Engineer: The target is Sm protein F, a eukaryotic subunit of the Sm ring in spliceosomal particles. Where does our antibody Fv sit on it?

Analyst: On a surface made mostly of beta strands and their connecting loops, with aromatic, aliphatic and charged side chains. The structures here are modeled, and every binding effect is a prediction drawn from them rather than a measurement.

Engineer: The target sequence is: MSIPVNPKPFLNNLTGKTVVVKLKWGMEYKGFLVSVDSYMNLQLANTEEYIDGQFTGSLGEILIRCNNVLYLRGVPEDEEIEDAERD

The starting Fv is: VH: QVQLVQSGAEVKKPGASVKVSCKGSGYSITKQAIHWVRQAPGQRLEWIGEIRPFIDLIRYNQKFKGRVTLTVDISASTAYMELSSLRSEDTAVYYCARRLGKKPYFDIWGQGTLVTVSS VL: DVVMTQSPLSLPVTPGEPASISCRSSQSLLWINGKNLLNWYLQKPGQSPQLLIYGASNRFSGVPDRFSGSGSGTDFTLKISRVEAEDVGVYYCMQAFEAPLTFGQGTKVEIK

Backbone model:
Amino acid sequence: MSIPVNPKPFLNNLTGKTVVVKLKWGMEYKGFLVSVDSYMNLQLANTEEYIDGQFTGSLGEILIRCNNVLYLRGVPEDEEIEDAERD
Amino acid sequence: QVQLVQSGAEVKKPGASVKVSCKGSGYSITKQAIHWVRQAPGQRLEWIGEIRPFIDLIRYNQKFKGRVTLTVDISASTAYMELSSLRSEDTAVYYCARRLGKKPYFDIWGQGTLVTVSS
Amino acid sequence: DVVMTQSPLSLPVTPGEPASISCRSSQSLLWINGKNLLNWYLQKPGQSPQLLIYGASNRFSGVPDRFSGSGSGTDFTLKISRVEAEDVGVYYCMQAFEAPLTFGQGTKVEIK
Repeated sequence: MSIPVNPKPFLNNLTGKTVVVKLKWGMEYKGFLVSVDSYMNLQLANTEEYIDGQFTGSLGEILIRCNNVLYLRGVPEDEEIEDAERD
Repeated sequence: QVQLVQSGAEVKKPGASVKVSCKGSGYSITKQAIHWVRQAPGQRLEWIGEIRPFIDLIRYNQKFKGRVTLTVDISASTAYMELSSLRSEDTAVYYCARRLGKKPYFDIWGQGTLVTVSS
Repeated sequence: DVVMTQSPLSLPVTPGEPASISCRSSQSLLWINGKNLLNWYLQKPGQSPQLLIYGASNRFSGVPDRFSGSGSGTDFTLKISRVEAEDVGVYYCMQAFEAPLTFGQGTKVEIK
């Protein structure tokens, strides 16, 4: 459960890790969290864009304005996900 | 009818700047990505960058970094591309194009704006 | 950057005959769900580009069925089963897999 009172320690813990950023508008961005600025904006690298669960391209480096963020979560770096279509 | 209508042709001298407009007609451009693409005479199409005003996302082709600025006037439903420090090799037709949501293609293109850079 | 290479660059055709245009990318455009992020555009003389094919093989709305796309990964083909006079212009492939978005050199199709 996220704690909205002071998000900076949570965001600093995720800096240097792969994250998924869900926007209020439905887009998701998966990338390496490079930095968080003083306004809580998120700098991502190696960013993949997903809209309605569909990959729409690799964007590289982007800045995500904090006012658009619905939530942010970490992704384990060594996790390999079995294909959900298997028996 | 949904259209992208661009500003007219421009003639510029080297070192000047140009600002090309792209107005959405029949829809609001503020909800969709607007891409900018150019084509020098006899050359391939070249992606300049994109702007997604709804989420304040702007991306540039690194080839143009530092010389190009993309903006949107929301109240006018108009996107702008400004290119500074013009050189003769910047002579081209400049297009705006719409990407609709999750679709990885441009469904609507502006009519193009010829920018000529000559001394 | 993903380099897109088209061949031929010039394609004179006789009306009613088939035409075939090749496009090769410097890296795979195939996403893990089986979809290729490769598009084809036609730029008719004096006009802006218009979309013909998206996802390597899907015809865009209103595009005649004489146009077809095929291929996967790094090698793609656009075919016109019977060329008509209105088909003249420059054909471009474009990759939408990663920024910067890149186009092939173009293939100029003309009647001869």

What holds them together?

Analyst: With each chain numbered sequentially, VH F54 and I55 in CDR-H2 cover a hydrophobic patch formed by target L23, W25 and M27. VH R52 and R99 form salt bridges with target E49, and VH K102 forms one with target D52. VL W31, L37 and F97 gather around target F55, while the CDR-L3 backbone hydrogen-bonds to that of target S58. This is our baseline until a variant beats it and takes its place.

Engineer: What happens with VH F54D/VL F97Y?

Analyst: Predicted affinity falls sharply. In the baseline, VH F54 rests against target W25 and VL F97 against target F55. The variant has no reliable pose, so its contacts are unknown. Putting a small, charged aspartate beside a tryptophan looks more disruptive than adding a hydroxyl to a ring, but the two replacements aren't separated.

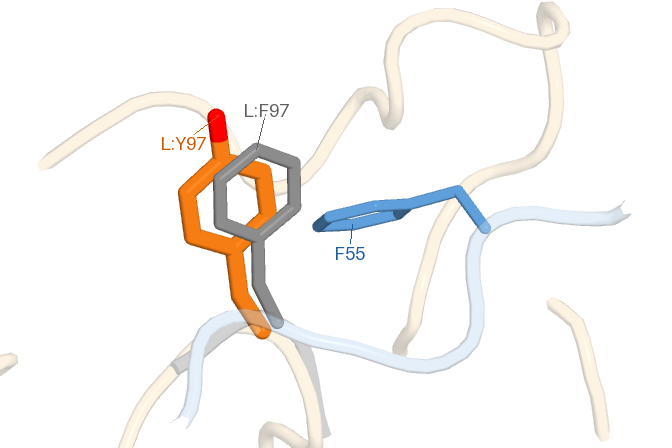
VL F97Y is overlaid on the baseline pose near target F55, with the old side chain gray, the new one orange and target residues blue. The close-ups each come from a single predicted structure, whose polar contacts are dashed; the text goes by what most predictions agree on, which may be fewer bonds.

Engineer: And VH I55T/K102V?

Analyst: It comes out far behind in the prediction. VH I55 nestles among target L23, W25, M27 and N68, while VH K102 in CDR-H3 lies along target I51, D52 and Q54. Threonine offers less hydrophobic surface, and valine has neither lysine's reach nor its charge. Either could matter, though the variant can't be placed with confidence.

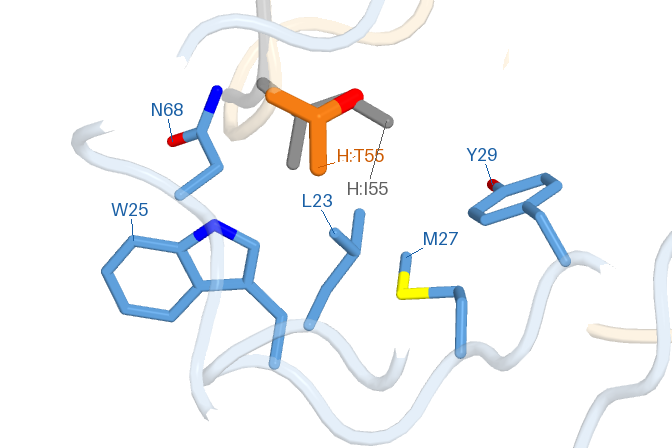
VH I55T is shown with target L23, W25, M27, Y29 and N68.

Engineer: How does VH K102W/VL W31I fare?

Analyst: It is a much poorer predicted binder. Tryptophan at VH 102 can't reproduce the salt bridge to target D52. In CDR-L1, isoleucine removes the broad ring that lies against target Y50 and F55. With no dependable pose, both explanations remain inferences.

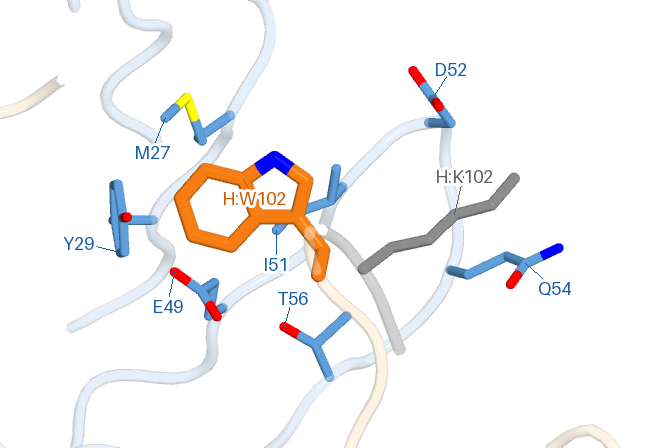
VH K102W is laid onto the baseline pose near target E49, I51, D52 and Q54.

Engineer: What about VH L100P/VL E98D?

Analyst: Predicted binding is essentially unchanged, so the baseline stays. Neither leucine nor proline at VH 100 makes a lasting target contact, and either acid at VL 98 only grazes target S58. These side chains seem peripheral to the interface.

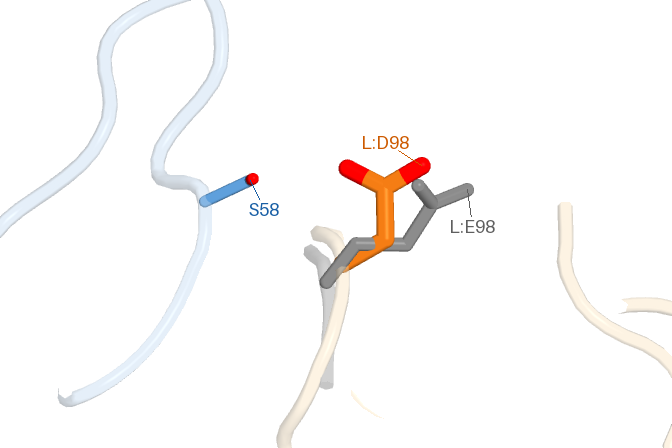
VL E98D appears beside target S58.

Engineer: What does VH K102Y do alone?

Analyst: Predicted binding is reduced. Lysine lays its hydrocarbon stem against target I51 and offers a positive tip to target D52. Tyrosine has packing surface but no charge, which suggests that the salt bridge, or lysine's slender shape, is useful here. Where the ring would settle is uncertain.

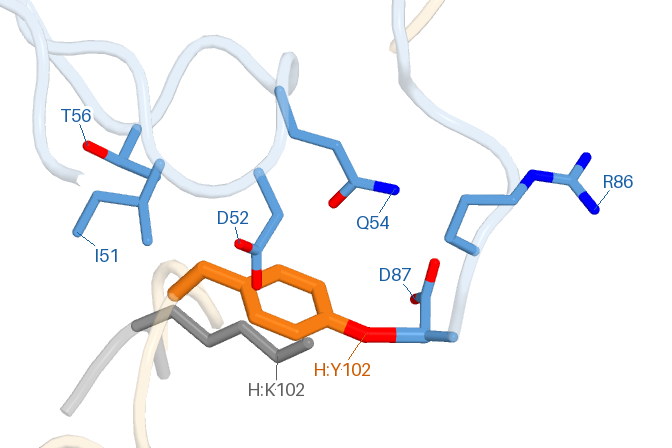
VH K102Y is drawn with target residues including I51, D52, Q54 and T56.

Engineer: And VH K102P/VL A99V?

Analyst: This variant comes out behind in the prediction. Proline removes the charge facing target D52 and constrains CDR-H3. VL A99 bonds to target S58 through its backbone, which valine could do in principle, but the pose is too uncertain to tell whether it does.

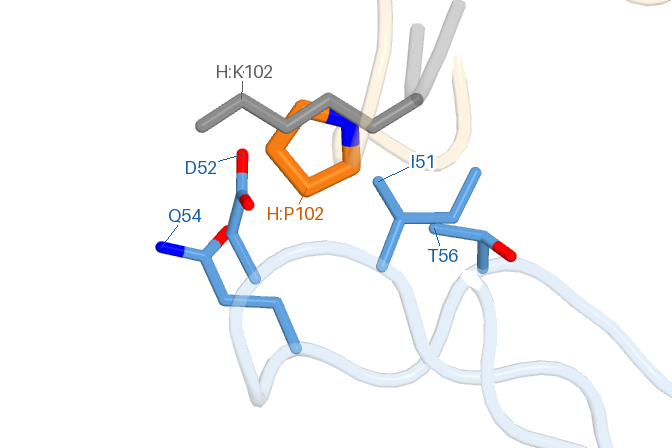
VH K102P is shown near target I51, D52, Q54 and T56.

Engineer: Where does VH I55Q/VL L37K land?

Analyst: Far behind the baseline in the prediction. Both original residues meet hydrophobic surface: VH I55 at the patch around target L23 and M27, and VL L37 at target F55. Burying an amide or a charge without a partner is costly, so either replacement could be responsible. No trustworthy pose is available to check that.

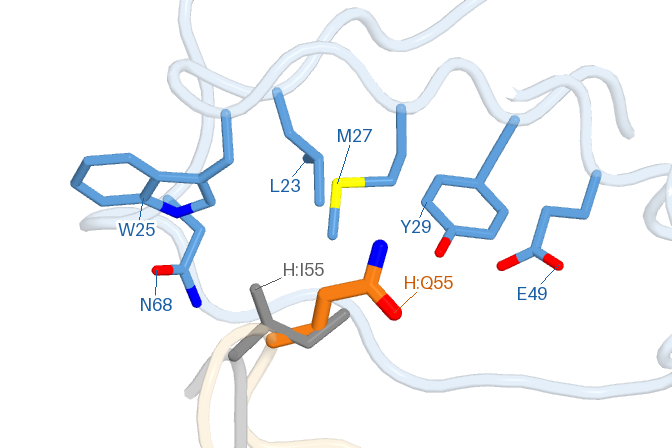
VH I55Q is overlaid on the baseline pose among target L23, W25, M27 and N68.

Engineer: What is the effect of VH R99G/VL A96H?

Analyst: Predicted affinity falls steeply. Glycine removes the VH side chain that pairs with target E49 and may loosen CDR-H3. Histidine adds bulk where VL A96 just brushes target T56 and G57. Loop flexibility and crowding are both plausible causes, but the variant's placement is unresolved.

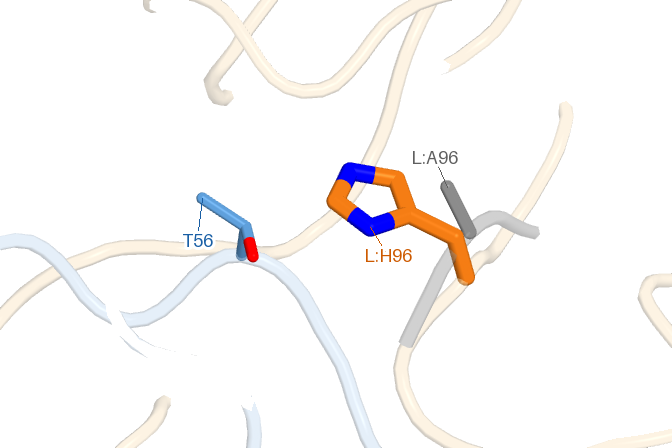
VL A96H appears next to target T56.

Engineer: How about VH I55L/R59Y?

Analyst: It is a poorer predicted binder. VH R59 hydrogen-bonds to the backbone of target L59 and leans on target L59 and I62, and a rigid ring may fit differently there. Leucine keeps VH 55 hydrophobic but moves the branch point, so shape may matter too. Without a firm pose, the cause stays open.

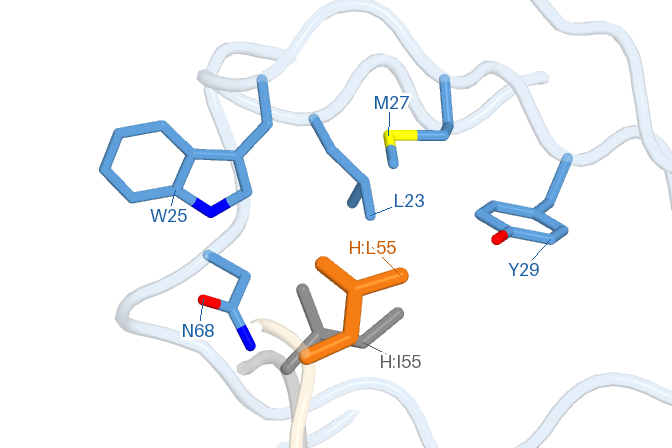
VH I55L is drawn with target L23, W25, M27, Y29 and N68.

Engineer: What does VL L37Y do alone?

Analyst: Predicted affinity rises greatly, and this becomes the baseline. Leucine only rests against target F55, whereas tyrosine keeps that contact and also hydrogen-bonds to the F55 backbone. The likely advantage is one side chain satisfying both a hydrophobic surface and an exposed polar group on the strand. Elsewhere, VL K35 gains a hydrogen bond to target Q54, while VH I55 loses contact with target W25 and VL W31 with target Y50.

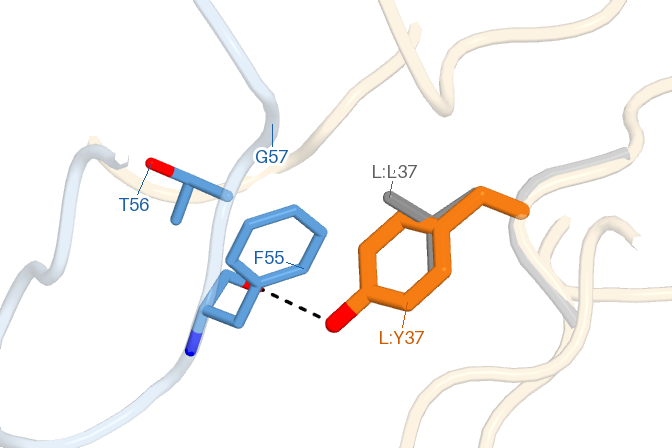
VL L37Y is shown with target F55, T56 and G57.

Engineer: On that baseline, what about VH P104V/VL E98D?

Analyst: Predicted binding is improved, and both replacements carry forward. Proline at VH 104 scarcely reaches target T56, but valine sits against it, a reasonable match for threonine's methyl group. VL 98 still only skims target S58. The contacts point toward the valine, although no variant tests it alone.

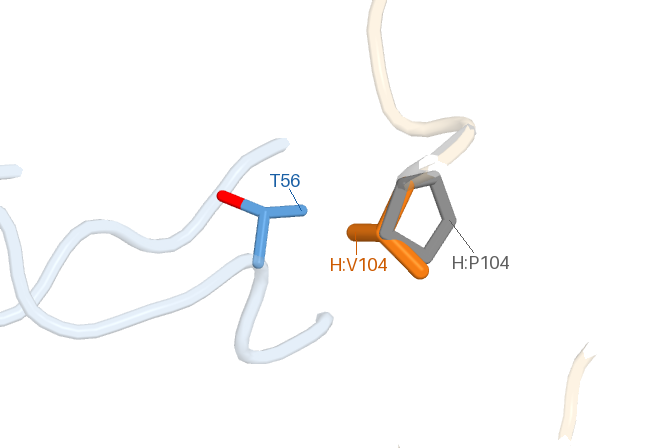
VH P104V appears beside target T56.

Engineer: And VH F54Y/R99H?

Analyst: Predicted binding is greatly reduced. Tyrosine at VH 54 packs against target M27 instead of W25, which it now meets through a backbone hydrogen bond. Histidine at VH 99 has no stable contact in place of the salt bridge to target E49. VH D56 also loses a salt bridge that the baseline makes with target R65. Added packing, of VH I55 on target W25 and VH K102 on target D52, apparently doesn't compensate. The rearranged CDR-H2 contacts may be the cost, but neither replacement is isolated.

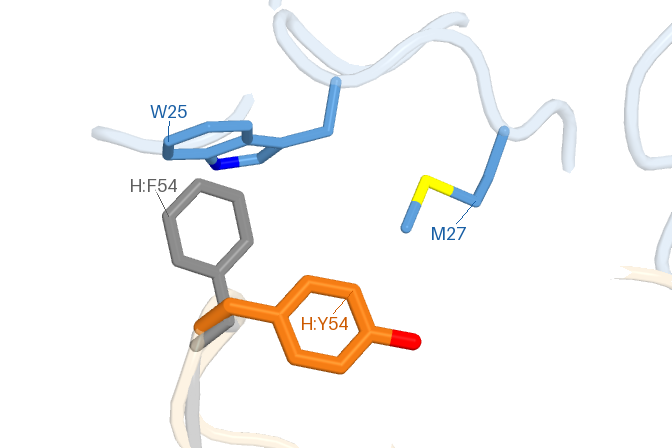
VH F54Y is drawn with target W25 and M27.

Engineer: How does VH R59N/VL A96G compare?

Analyst: It comes out about level in the prediction and isn't kept. Asparagine preserves the hydrogen bond to the target L59 backbone but gives up arginine's packing on target L59 and I62. Glycine, like alanine, hardly meets target T56 and G57. VH I55 picks up target W25 and VH L57 picks up target Y29, while VH D56 loses its salt bridge to target R65. The gains and losses may cancel.

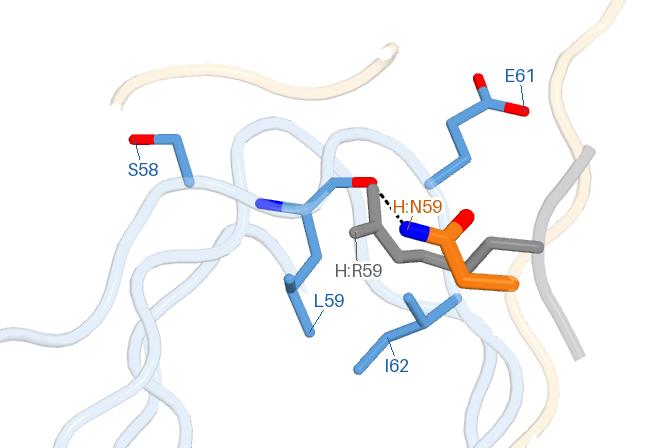
VH R59N is shown near target S58, L59, E61 and I62.

Engineer: What happens with VH R99Y/VL A99S?

Analyst: It comes out ahead in the prediction and becomes the baseline. Tyrosine gives up the salt bridge to target E49 and makes no persistent contact, so that bridge appears dispensable. Serine keeps alanine's backbone bond to target S58 and its contact with target L59. These direct contacts don't explain the gain. VH K102 adds packing on target D52 and VL Y37 on target T56, so the loops may settle differently, through either replacement.

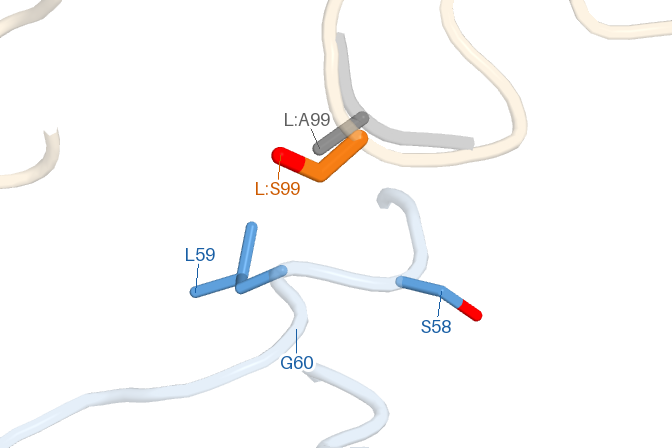
VL A99S appears with target S58, L59 and G60.

Engineer: And VH R59I/VL D98Y?

Analyst: Predicted affinity holds about steady, and the baseline stays. Isoleucine keeps the packing on target L59 and I62 but loses the hydrogen bond, while tyrosine at VL 98 makes fuller contact with target S58. Together with the asparagine variant, this suggests that VH 59 doesn't strictly need arginine.

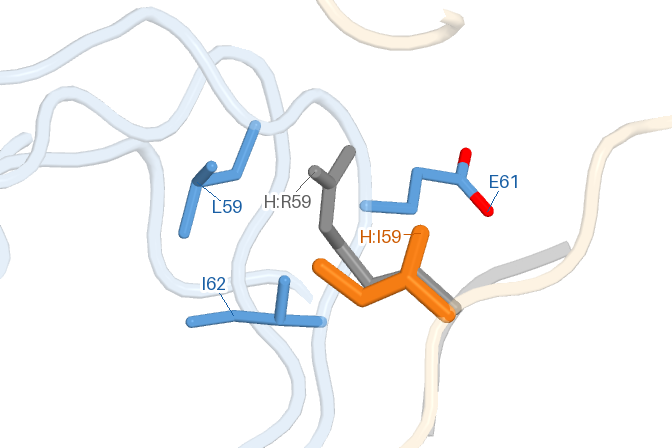
VH R59I is drawn with target L59, E61 and I62.

Engineer: Which design is best overall?

Analyst: The one carrying VH R99Y/P104V and VL L37Y/E98D/A99S. It is a far better predicted binder than the start, with a confidently modeled interface. Its sequence is: VH: QVQLVQSGAEVKKPGASVKVSCKGSGYSITKQAIHWVRQAPGQRLEWIGEIRPFIDLIRYNQKFKGRVTLTVDISASTAYMELSSLRSEDTAVYYCARYLGKKVYFDIWGQGTLVTVSS VL: DVVMTQSPLSLPVTPGEPASISCRSSQSLLWINGKNYLNWYLQKPGQSPQLLIYGASNRFSGVPDRFSGSGSGTDFTLKISRVEAEDVGVYYCMQAFDSPLTFGQGTKVEIK

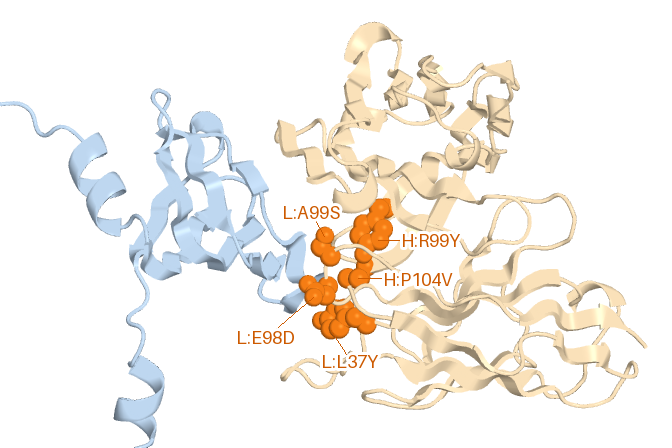
The whole final complex is shown with the target pale blue, the binder pale orange and the side chains that differ from the start as orange spheres.

Engineer: So what does this target want from a binder?

Analyst: The predictions favor aromatic side chains around target F55, supplied by VL W31, Y37 and F97. Tyrosine at VL 37, which also bonds to the target backbone, has the clearest support. They also favor lysine at VH 102, facing target D52, and probably a compact hydrophobic residue at VH 104, against target T56.

In CDR-H2, they favor keeping VH F54 and I55 on the hydrophobic patch, though that evidence comes from paired replacements. VH R52 and D56 supply opposite charges for target E49 and R65, but neither is varied. VL 97 and 99 hold target S58 backbone to backbone. There seems to be more freedom at VH 59, VH 100 and VL 98, and VH 99 can do without its charge, at least as tyrosine alongside VL S99.

The predictions argue against replacing VH K102, putting polar or charged side chains on the hydrophobic contacts at VH 54, VH 55 and VL 37, and, more tentatively, shrinking VL W31 or adding bulk at VL 96.